User: How can a small binder satisfy a site that mixes exposed strand backbone, greasy side chains and scattered charges? The target is an alphaproteobacterial aspartate/glutamate leucyltransferase.

Target: MTFYLTVEDPCSYLDGQIERKIFTKLDGENSTKYFDLLSQRGFRRSQNIAYIPACKTCNACKSSRLLVDEFRLSKSQKRVLSKNKGLTRKICPPHPTSQQFKLFRKYIKNRHGDGEMSDMDVMDYAKMIAETNVNSKVIEYYDADEVLVAAVLTDMMGDGVSMVYSFFDPDLEKRSIGTYMILDHIAYAQDSRLPFVYLGYYISGCGNMAYKDRFLPQERFDGNDWKMV

Starting minibinder: MKKIKFYLKKIPNGFYIYTNEDKEEVKENLEITDDPEKDLKEIFELFEKFKDDIKLMIHLKVLFRIMLEYNGLSEEEVFN

In silico complex, binder last:
């Protein structure tokens, strides 16, 4: 297994910061075993790559995991579950569909306008979903009319589930469907007796990450250890 | 053999990976194998090369622990 140190580039999340990463390719029969080890050490997955931020001076990015056994619903979270109780969940293999891509494009265009990401074609989407050598699923959410309204690319791991990438119908943001998907993954982990839900990276100083603070208790990887938030 | 470069595009809550096989923008690499003596030599060379890069040294120590776990070794077995 070969690990690579990237060149330095401007940070995509924090203006004026320089990013640098360590990454390895997940391209063998043992990729699931390796990724379990790597994820416990703060690595995250995108396609066939496991990576960790290794910025020279910035300390903002920390891998985040929720402690399932200690999690308790807030009043606000109970309301989110109630608002979305009519949704049906379907656990699918990591196979791209045209319904998924239409939903993904609607989500990306709403979140980023006409940026480079809004120009992703169906082949770009297909690679994002299907290029995996770990135990990945697409968790699909349907309304009462059988319309796909949300989806999550989720990795099933030895100690938990990892929400790799989530997207949803932006018209449903008032129902807090983003929060609902996290609560549903916590429920899945509870039913499966898994100790963690991995929430990707928490980035200090990035407003788009603030919603993760509402799911407690959490641990964040500081480069050496998982620390209670 | 050509080294594959991976480009990361920011997307909501993550990155999209695409490749440009004609570019090599990797600064350093480390291979973890089933030969711990070779891996130790390579890791110690990187420790010396990057001794002033505190953040990279933290991650190299993590990779060293992963190498030990992969080979079923302890730190005592390596440093004795």
């Amino acid at each position: 297994m070969t690990f690579y140190l990237t060149v330095e580039d401007p940070c995509s999340y924090l203006d004026g910061q320089i990013e640098r990463k360590i990454f390895t390719k997940l391209d063998g029969e043992n990729s699931t075993k390796y990724f379990d080890l790597l994820s416990q050490r703060g690595f995250r997955r995108s396609q066939n790559i496991a990576y960790i931020p290794a910025c020279k001076t910035c300390n903002a990015c920390k891998s985040s995991r929720l402690l399932v056994d200690e999690f308790r619903l807030s009043k606000s979270q109970k309301r989110v579950l109630s608002k979305n109780k009519g949704l049906t969940r379907k656990i699918c293999p990591p196979h791209p569909t045209s319904q998924q891509f239409k939903l993904f494009r609607k989500y990306i265009k709403n979140r980023h306008g006409d940026g480079e990401m809004s120009d992703m074609d169906v082949m770009d989407y297909a690679k994002m979903i299907a290029e995996t050598n770990v135990n990945s699923k697409v968790i699909e959410y349907y309304d009462a009319d059988e319309v796909l309204v949300a989806a999550v690319l989720t990795d099933m791991m030895g100690d938990g589930v990892s929400m790799v990438y989530s997207f949803f119908d932006p018209d449903l943001e008032k129902r807090s469907i983003g929060t609902y998907m996290i609560l549903d993954h916590i429920a899945y982990a509870q039913d499966s007796r898994l100790p963690f839900v991995y929430l990707g990276y928490y980035i200090s100083g990035c407003g788009n990450m603030a919603y993760k603070d509402r799911f407690l208790p959490q641990e964040r990887f500081d480069g050496n250890d998982w620390k209670m938030v | 053999m050509k080294k594959i470069k991976f480009y990361l595009k920011k997307i909501p809550n993550g990155f999209y990976i695409y490749t440009n096989e004609d570019k090599e923008e990797v600064k350093e690499n480390l291979e973890i194998t089933d030969d711990p003596e070779k891996d130790l030599k390579e890791i110690f060379e990187l420790f010396e090369k990057f001794k002033d890069d505190i953040k990279l040294m933290i991650h190299l120590k993590v990779l060293f622990r992963i190498m030990l776990e992969y080979n079923g070794l302890s730190e005592e077995e390596v440093f004795n």

Advisor: It has to pair with that backbone and cover the nonpolar patches without burying unpartnered charges. All structures and binding effects here are a model's plausible guesses, not measurements. Each candidate alters the parent, the best binder so far.

User: What about Ile11 to Val, Phe15 to Tyr, Lys55 to Tyr and Leu56 to Lys?

Advisor: This is predicted to impair binding, so the parent stays. Ile11 rests against target Met117 and Tyr165, and Leu56 against target Leu5, where a charge may fit poorly. The candidate cannot be placed reliably, leaving the cause open.

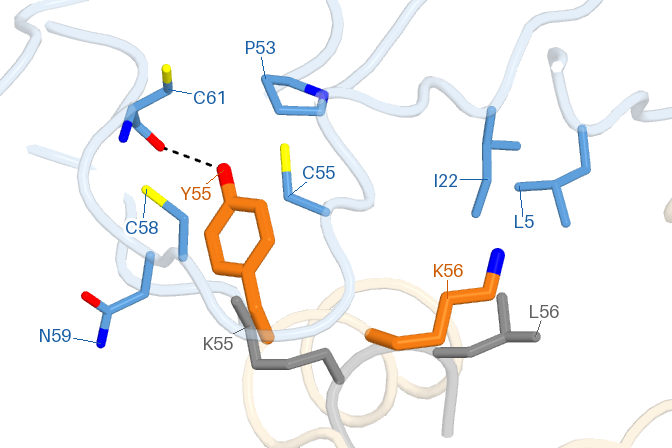
Lys55 to Tyr and Leu56 to Lys near target Leu5 and Cys55, with old side chains gray, new ones orange and target residues blue. In every panel, a dashed line is a polar contact in that particular model; the description keeps to bonds found in a majority of the models.

User: And Glu25 to Pro, Leu30 to Val, Glu31 to Arg and Phe50 to Leu?

Advisor: These changes are expected to reduce affinity and are dropped. Leu30 pairs backbones with target Phe3. Proline lacks an amide hydrogen and might disturb that binder strand, but no dependable structure shows this.

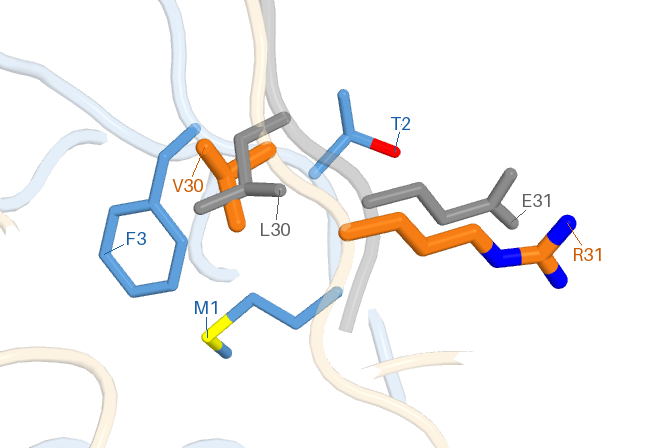
Leu30 to Val and Glu31 to Arg beside target Met1, Thr2 and Phe3.

User: Gly14 to Asp, Asn20 to Asp, Glu24 to Ile and Lys27 to Glu?

Advisor: The set is predicted to improve binding and becomes the parent. Where glycine made little contact, Asp14 forms a salt bridge with target Lys212 and a backbone hydrogen bond to target Tyr13. Ile24 newly meets target Phe23, Glu27 retains backbone pairing, and Asp20 has no lasting partner. No single change can take the credit.

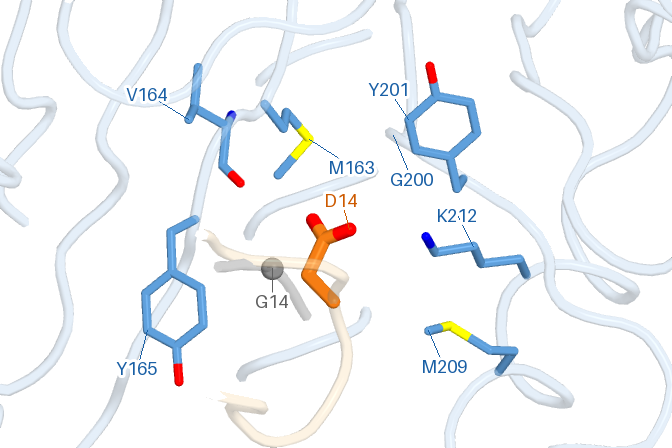
Gly14 to Asp near target Tyr165 and Lys212.

User: Lys9 to His, Asp53 to Tyr, Lys55 to Trp and Val62 to Leu?

Advisor: Together they are predicted to be damaging and are not kept. The new arrangement is uncertain, but removing the salt bridges from Lys9 to target Asp124 and from Asp53 to target Arg20 may contribute.

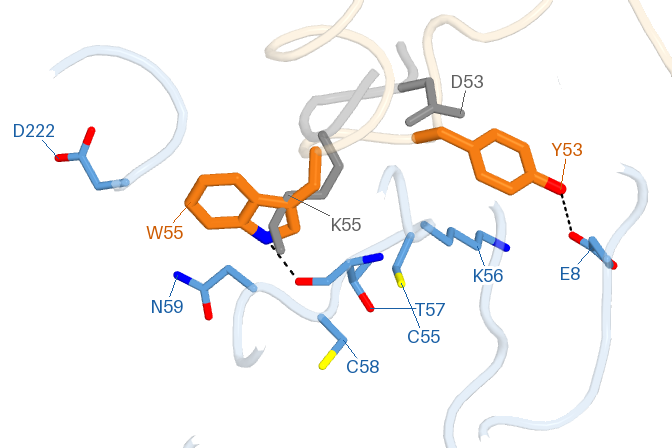
Lys55 to Trp and Asp53 to Tyr near target Lys56 and Asn59.

User: What does Asn29 to Leu do alone?

Advisor: It is expected to enhance affinity and is carried forward. Asparagine lay against target Tyr4. Leucine keeps that contact, reaches target Ile22 and pairs backbones with target Phe3. A nonpolar side chain probably seats this strand better, although neighboring Glu28 loses a backbone bond.

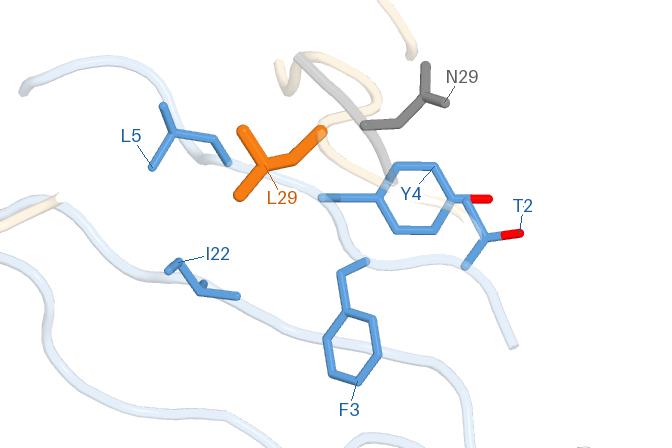
Asn29 to Leu among target Phe3, Tyr4 and Ile22.

User: Asp14 to Glu, Phe15 to Trp, Tyr16 to Phe and Lys55 to Glu?

Advisor: They are predicted to be tolerated without gain, so the parent stands. Glu14 pairs with target Arg111 and Trp15 reaches target Met128, but positions 16 and 55 lose side-chain hydrogen bonds. The effects may cancel.

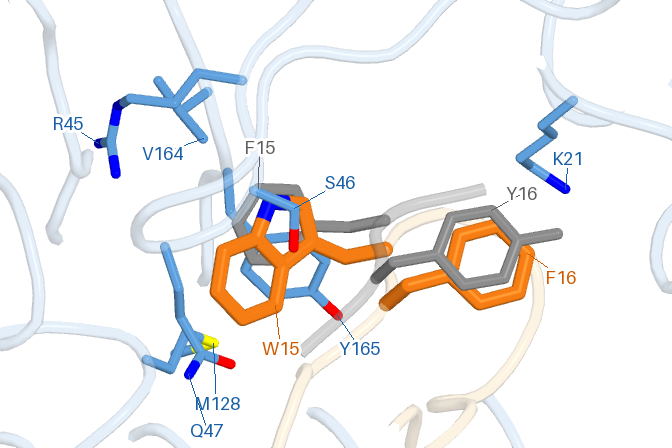
Phe15 to Trp and Tyr16 to Phe near target Lys21, Met128 and Tyr165.

User: Ile24 to Asn with Asp53 to Lys?

Advisor: This pair is predicted to impair binding severely and is discarded. Ile24 touches target Thr6, while Asp53 pairs with target Arg20. Lysine could turn that attraction into repulsion, though neither change is isolated and no trustworthy complex emerges.

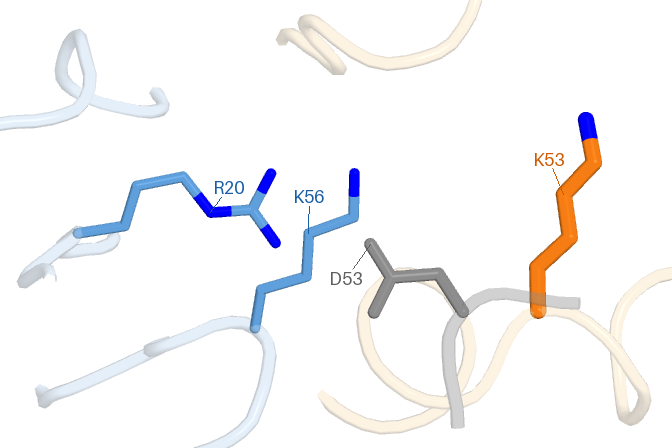
Asp53 to Lys beside target Arg20 and Lys56.

User: Tyr18 to Ile?

Advisor: Affinity is expected to stay about level, and tyrosine remains. Isoleucine adds contact with target Gln47 and Ile49, but both residues make the backbone hydrogen bond to Gln47, which may matter more.

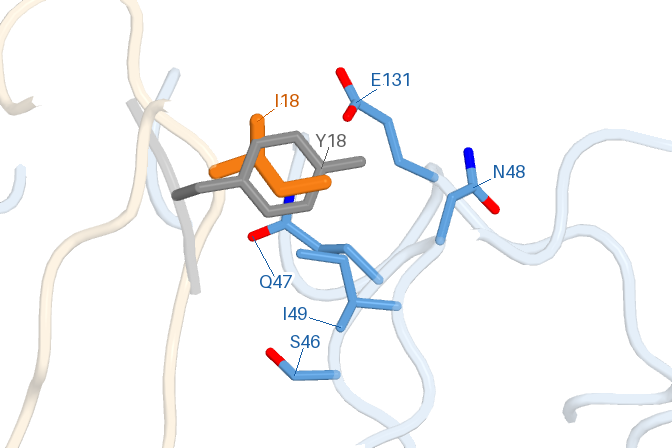
Tyr18 to Ile near target Gln47 and Ile49.

User: Leu29 to His?

Advisor: Histidine is expected to reduce affinity, so leucine stays. It touches target Thr2 and Tyr4 but gives up target Ile22 and the backbone bond to target Phe3. Like asparagine, it seems too polar for this spot.

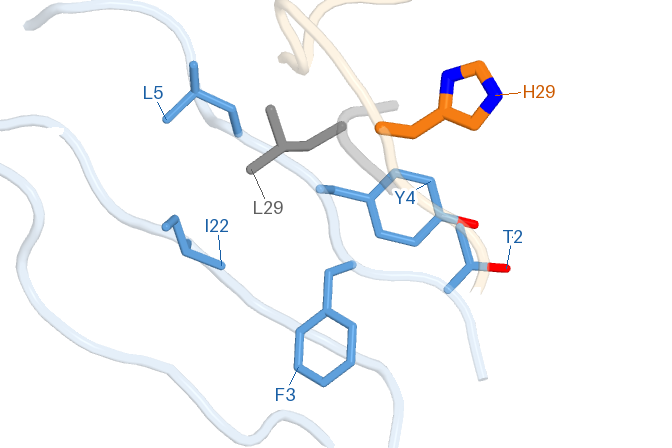
Leu29 to His among target Thr2, Tyr4 and Ile22.

User: Tyr16 to Asn, Ile32 to Phe, Arg65 to Tyr and Tyr70 to His?

Advisor: This candidate is predicted to be neutral and is not adopted. Phe32 adds contact with target Tyr34, while the other positions lose side-chain hydrogen bonds. Backbone bonds to target Ser46 and Met1 survive, perhaps cushioning the losses.

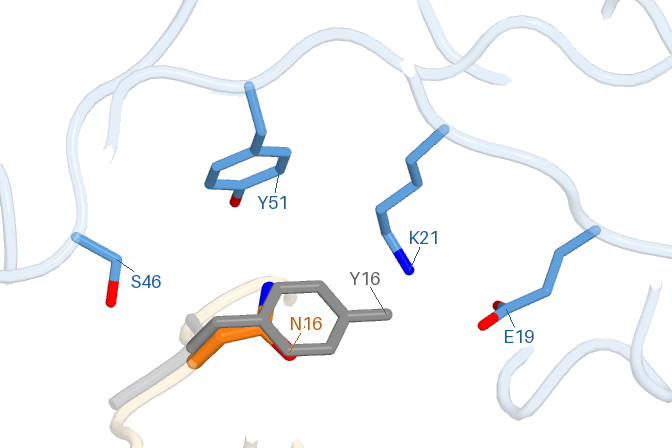
Tyr16 to Asn near target Glu19, Lys21 and Ser46.

User: Asp14 to Gly and Ile17 to Lys?

Advisor: The pair is predicted to be tolerated, leaving the parent in place. Glycine loses backbone bonds to target Tyr13 and Tyr51. Lys17 trades packing for a salt bridge with target Asp124, which binder Lys9 loses, so the charge pair apparently just moves.

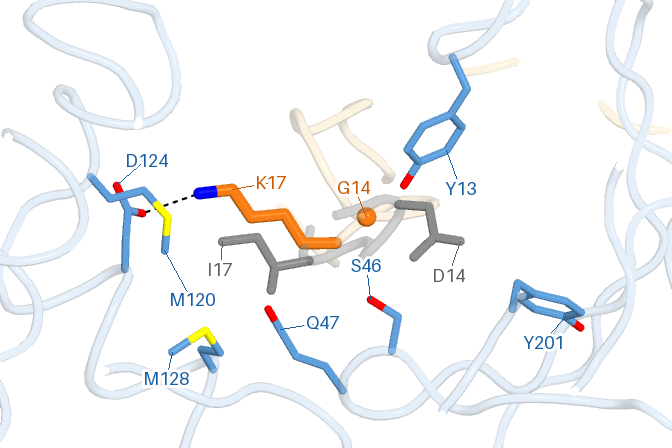
Asp14 to Gly and Ile17 to Lys near target Tyr13 and Asp124.

User: Lys55 to Tyr with His59 to Lys?

Advisor: These are predicted to be advantageous, giving a new parent. Tyr55 exchanges lysine's hydrogen bonds for packing along the target loop from Lys56 to Asn59, possibly also easing repulsion from Lys56. Lys59 preserves histidine's bond to the backbone of target Pro53, and the binder helix gains contacts with target Ile22, Leu37 and Gly223. Either change could be responsible.

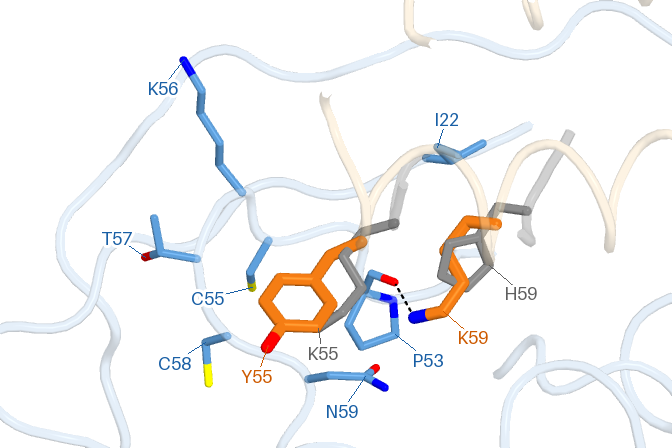
Lys55 to Tyr and His59 to Lys beside target Pro53, Lys56 and Asn59.

User: Phe6 to His, Glu25 to Gln, Glu31 to Ala and Leu63 to Tyr?

Advisor: They are expected to reduce affinity sharply and are rejected. The glutamates hardly engage the target, whereas Phe6 meets target Tyr4 and Phe23, and Leu63 meets target Phe3, Ile22 and Phe43. Added polarity in those patches is a likely cause, though the candidate's placement is unresolved.

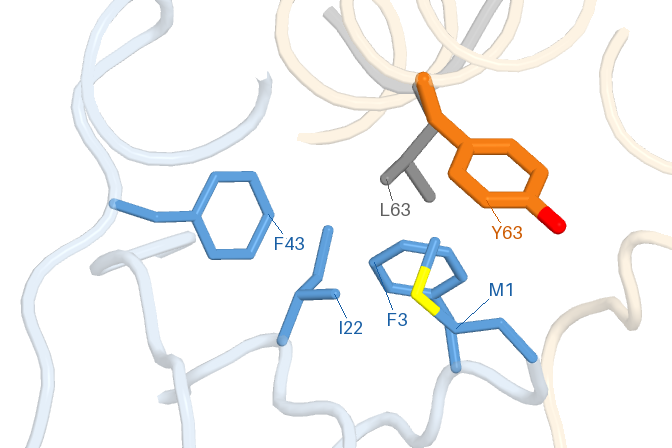
Leu63 to Tyr among target Met1, Phe3, Ile22 and Phe43.

User: How does Tyr18 to Ile fare in this parent?

Advisor: Again it is predicted to be tolerated, and it is not retained. The backbone bond to target Gln47 persists, and reaching target Ile49 brings no evident benefit.

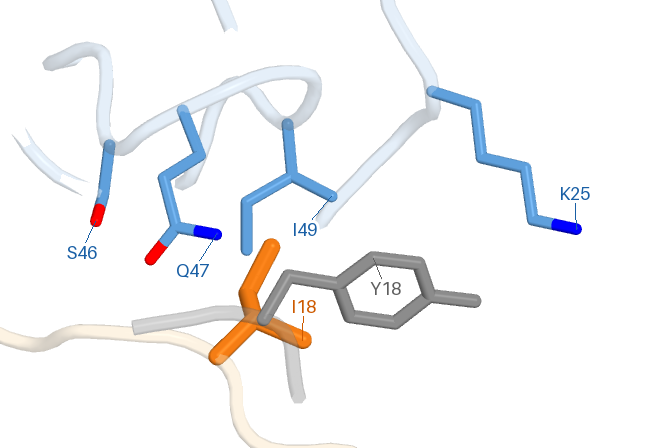
Tyr18 to Ile beside target Ser46, Gln47 and Ile49.

User: And Leu63 to Tyr by itself?

Advisor: It is predicted to be severely damaging, so leucine stays. Tyrosine touches the same target residues, but binder Lys59, Val62 and Ile66 lose their respective contacts with target Pro53, Gly223 and Leu37. The larger, hydroxyl-bearing ring probably displaces the helix.

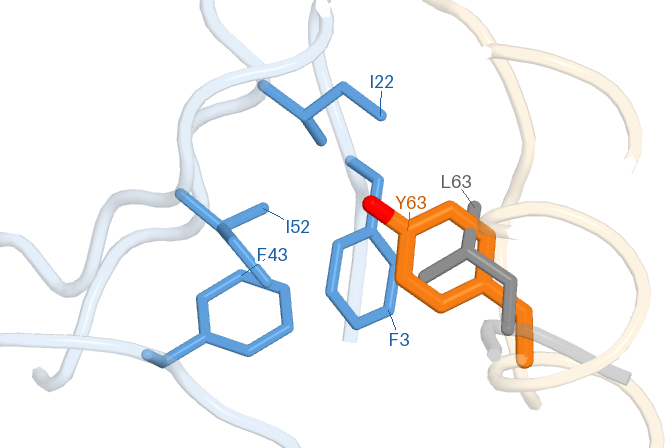
Leu63 to Tyr among target Phe3, Ile22, Phe43 and Ile52.

User: Val62 to Thr?

Advisor: Binding is predicted to be essentially unchanged, and valine is kept. The similarly shaped threonine still touches target Arg41, and its hydrogen bond to the backbone of target Gly223 may offset lost packing against target Phe221.

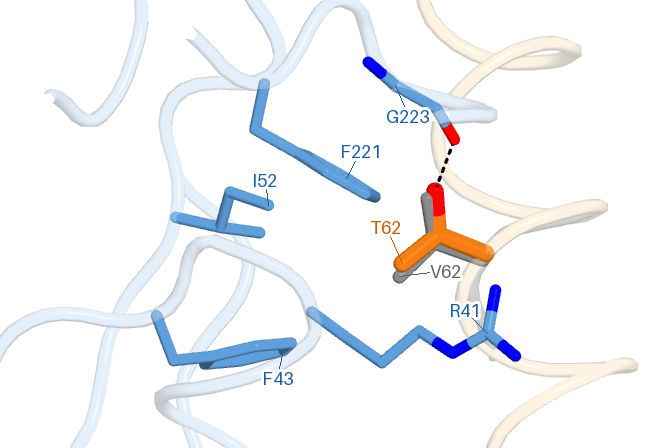
Val62 to Thr near target Arg41, Phe221 and Gly223.

User: Which design comes out best?

Advisor: The one carrying Gly14 to Asp, Asn20 to Asp, Glu24 to Ile, Lys27 to Glu, Asn29 to Leu, Lys55 to Tyr and His59 to Lys. Together these are predicted to improve binding greatly over the start, with a confidently modelled interface.

Final sequence: MKKIKFYLKKIPNDFYIYTDEDKIEVEELLEITDDPEKDLKEIFELFEKFKDDIYLMIKLKVLFRIMLEYNGLSEEEVFN

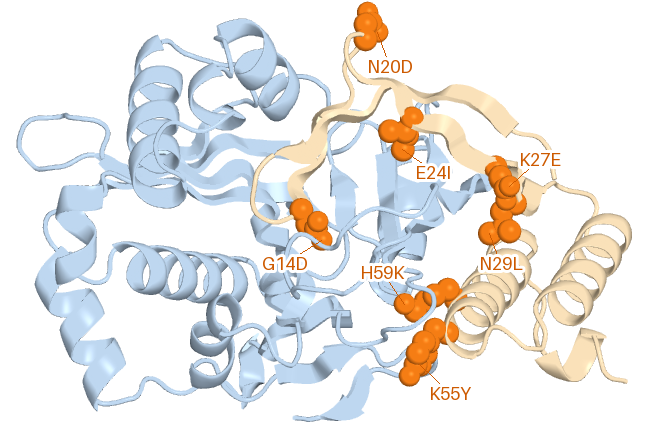
The final complex, with the target pale blue, the binder pale orange and changed side chains as orange spheres.

User: What does this target want from a binder?

Advisor: The predictions favor a binder strand paired with the target backbone from Met1 to Leu5, with nonpolar Leu29 reaching target Ile22 and aromatic Phe6 against target Tyr4 and Phe23. On the helix they favor Leu63 against target Phe3 and Phe43, and Tyr55 together with Lys59 along the target loop. Acidic Asp53 opposite target Arg20 appears worth keeping.

Binder positions 14 to 18 and 62 look more forgiving. The clearest things to avoid are tyrosine at 63 and polar residues at 29, with a positive charge at 53 a less certain hazard.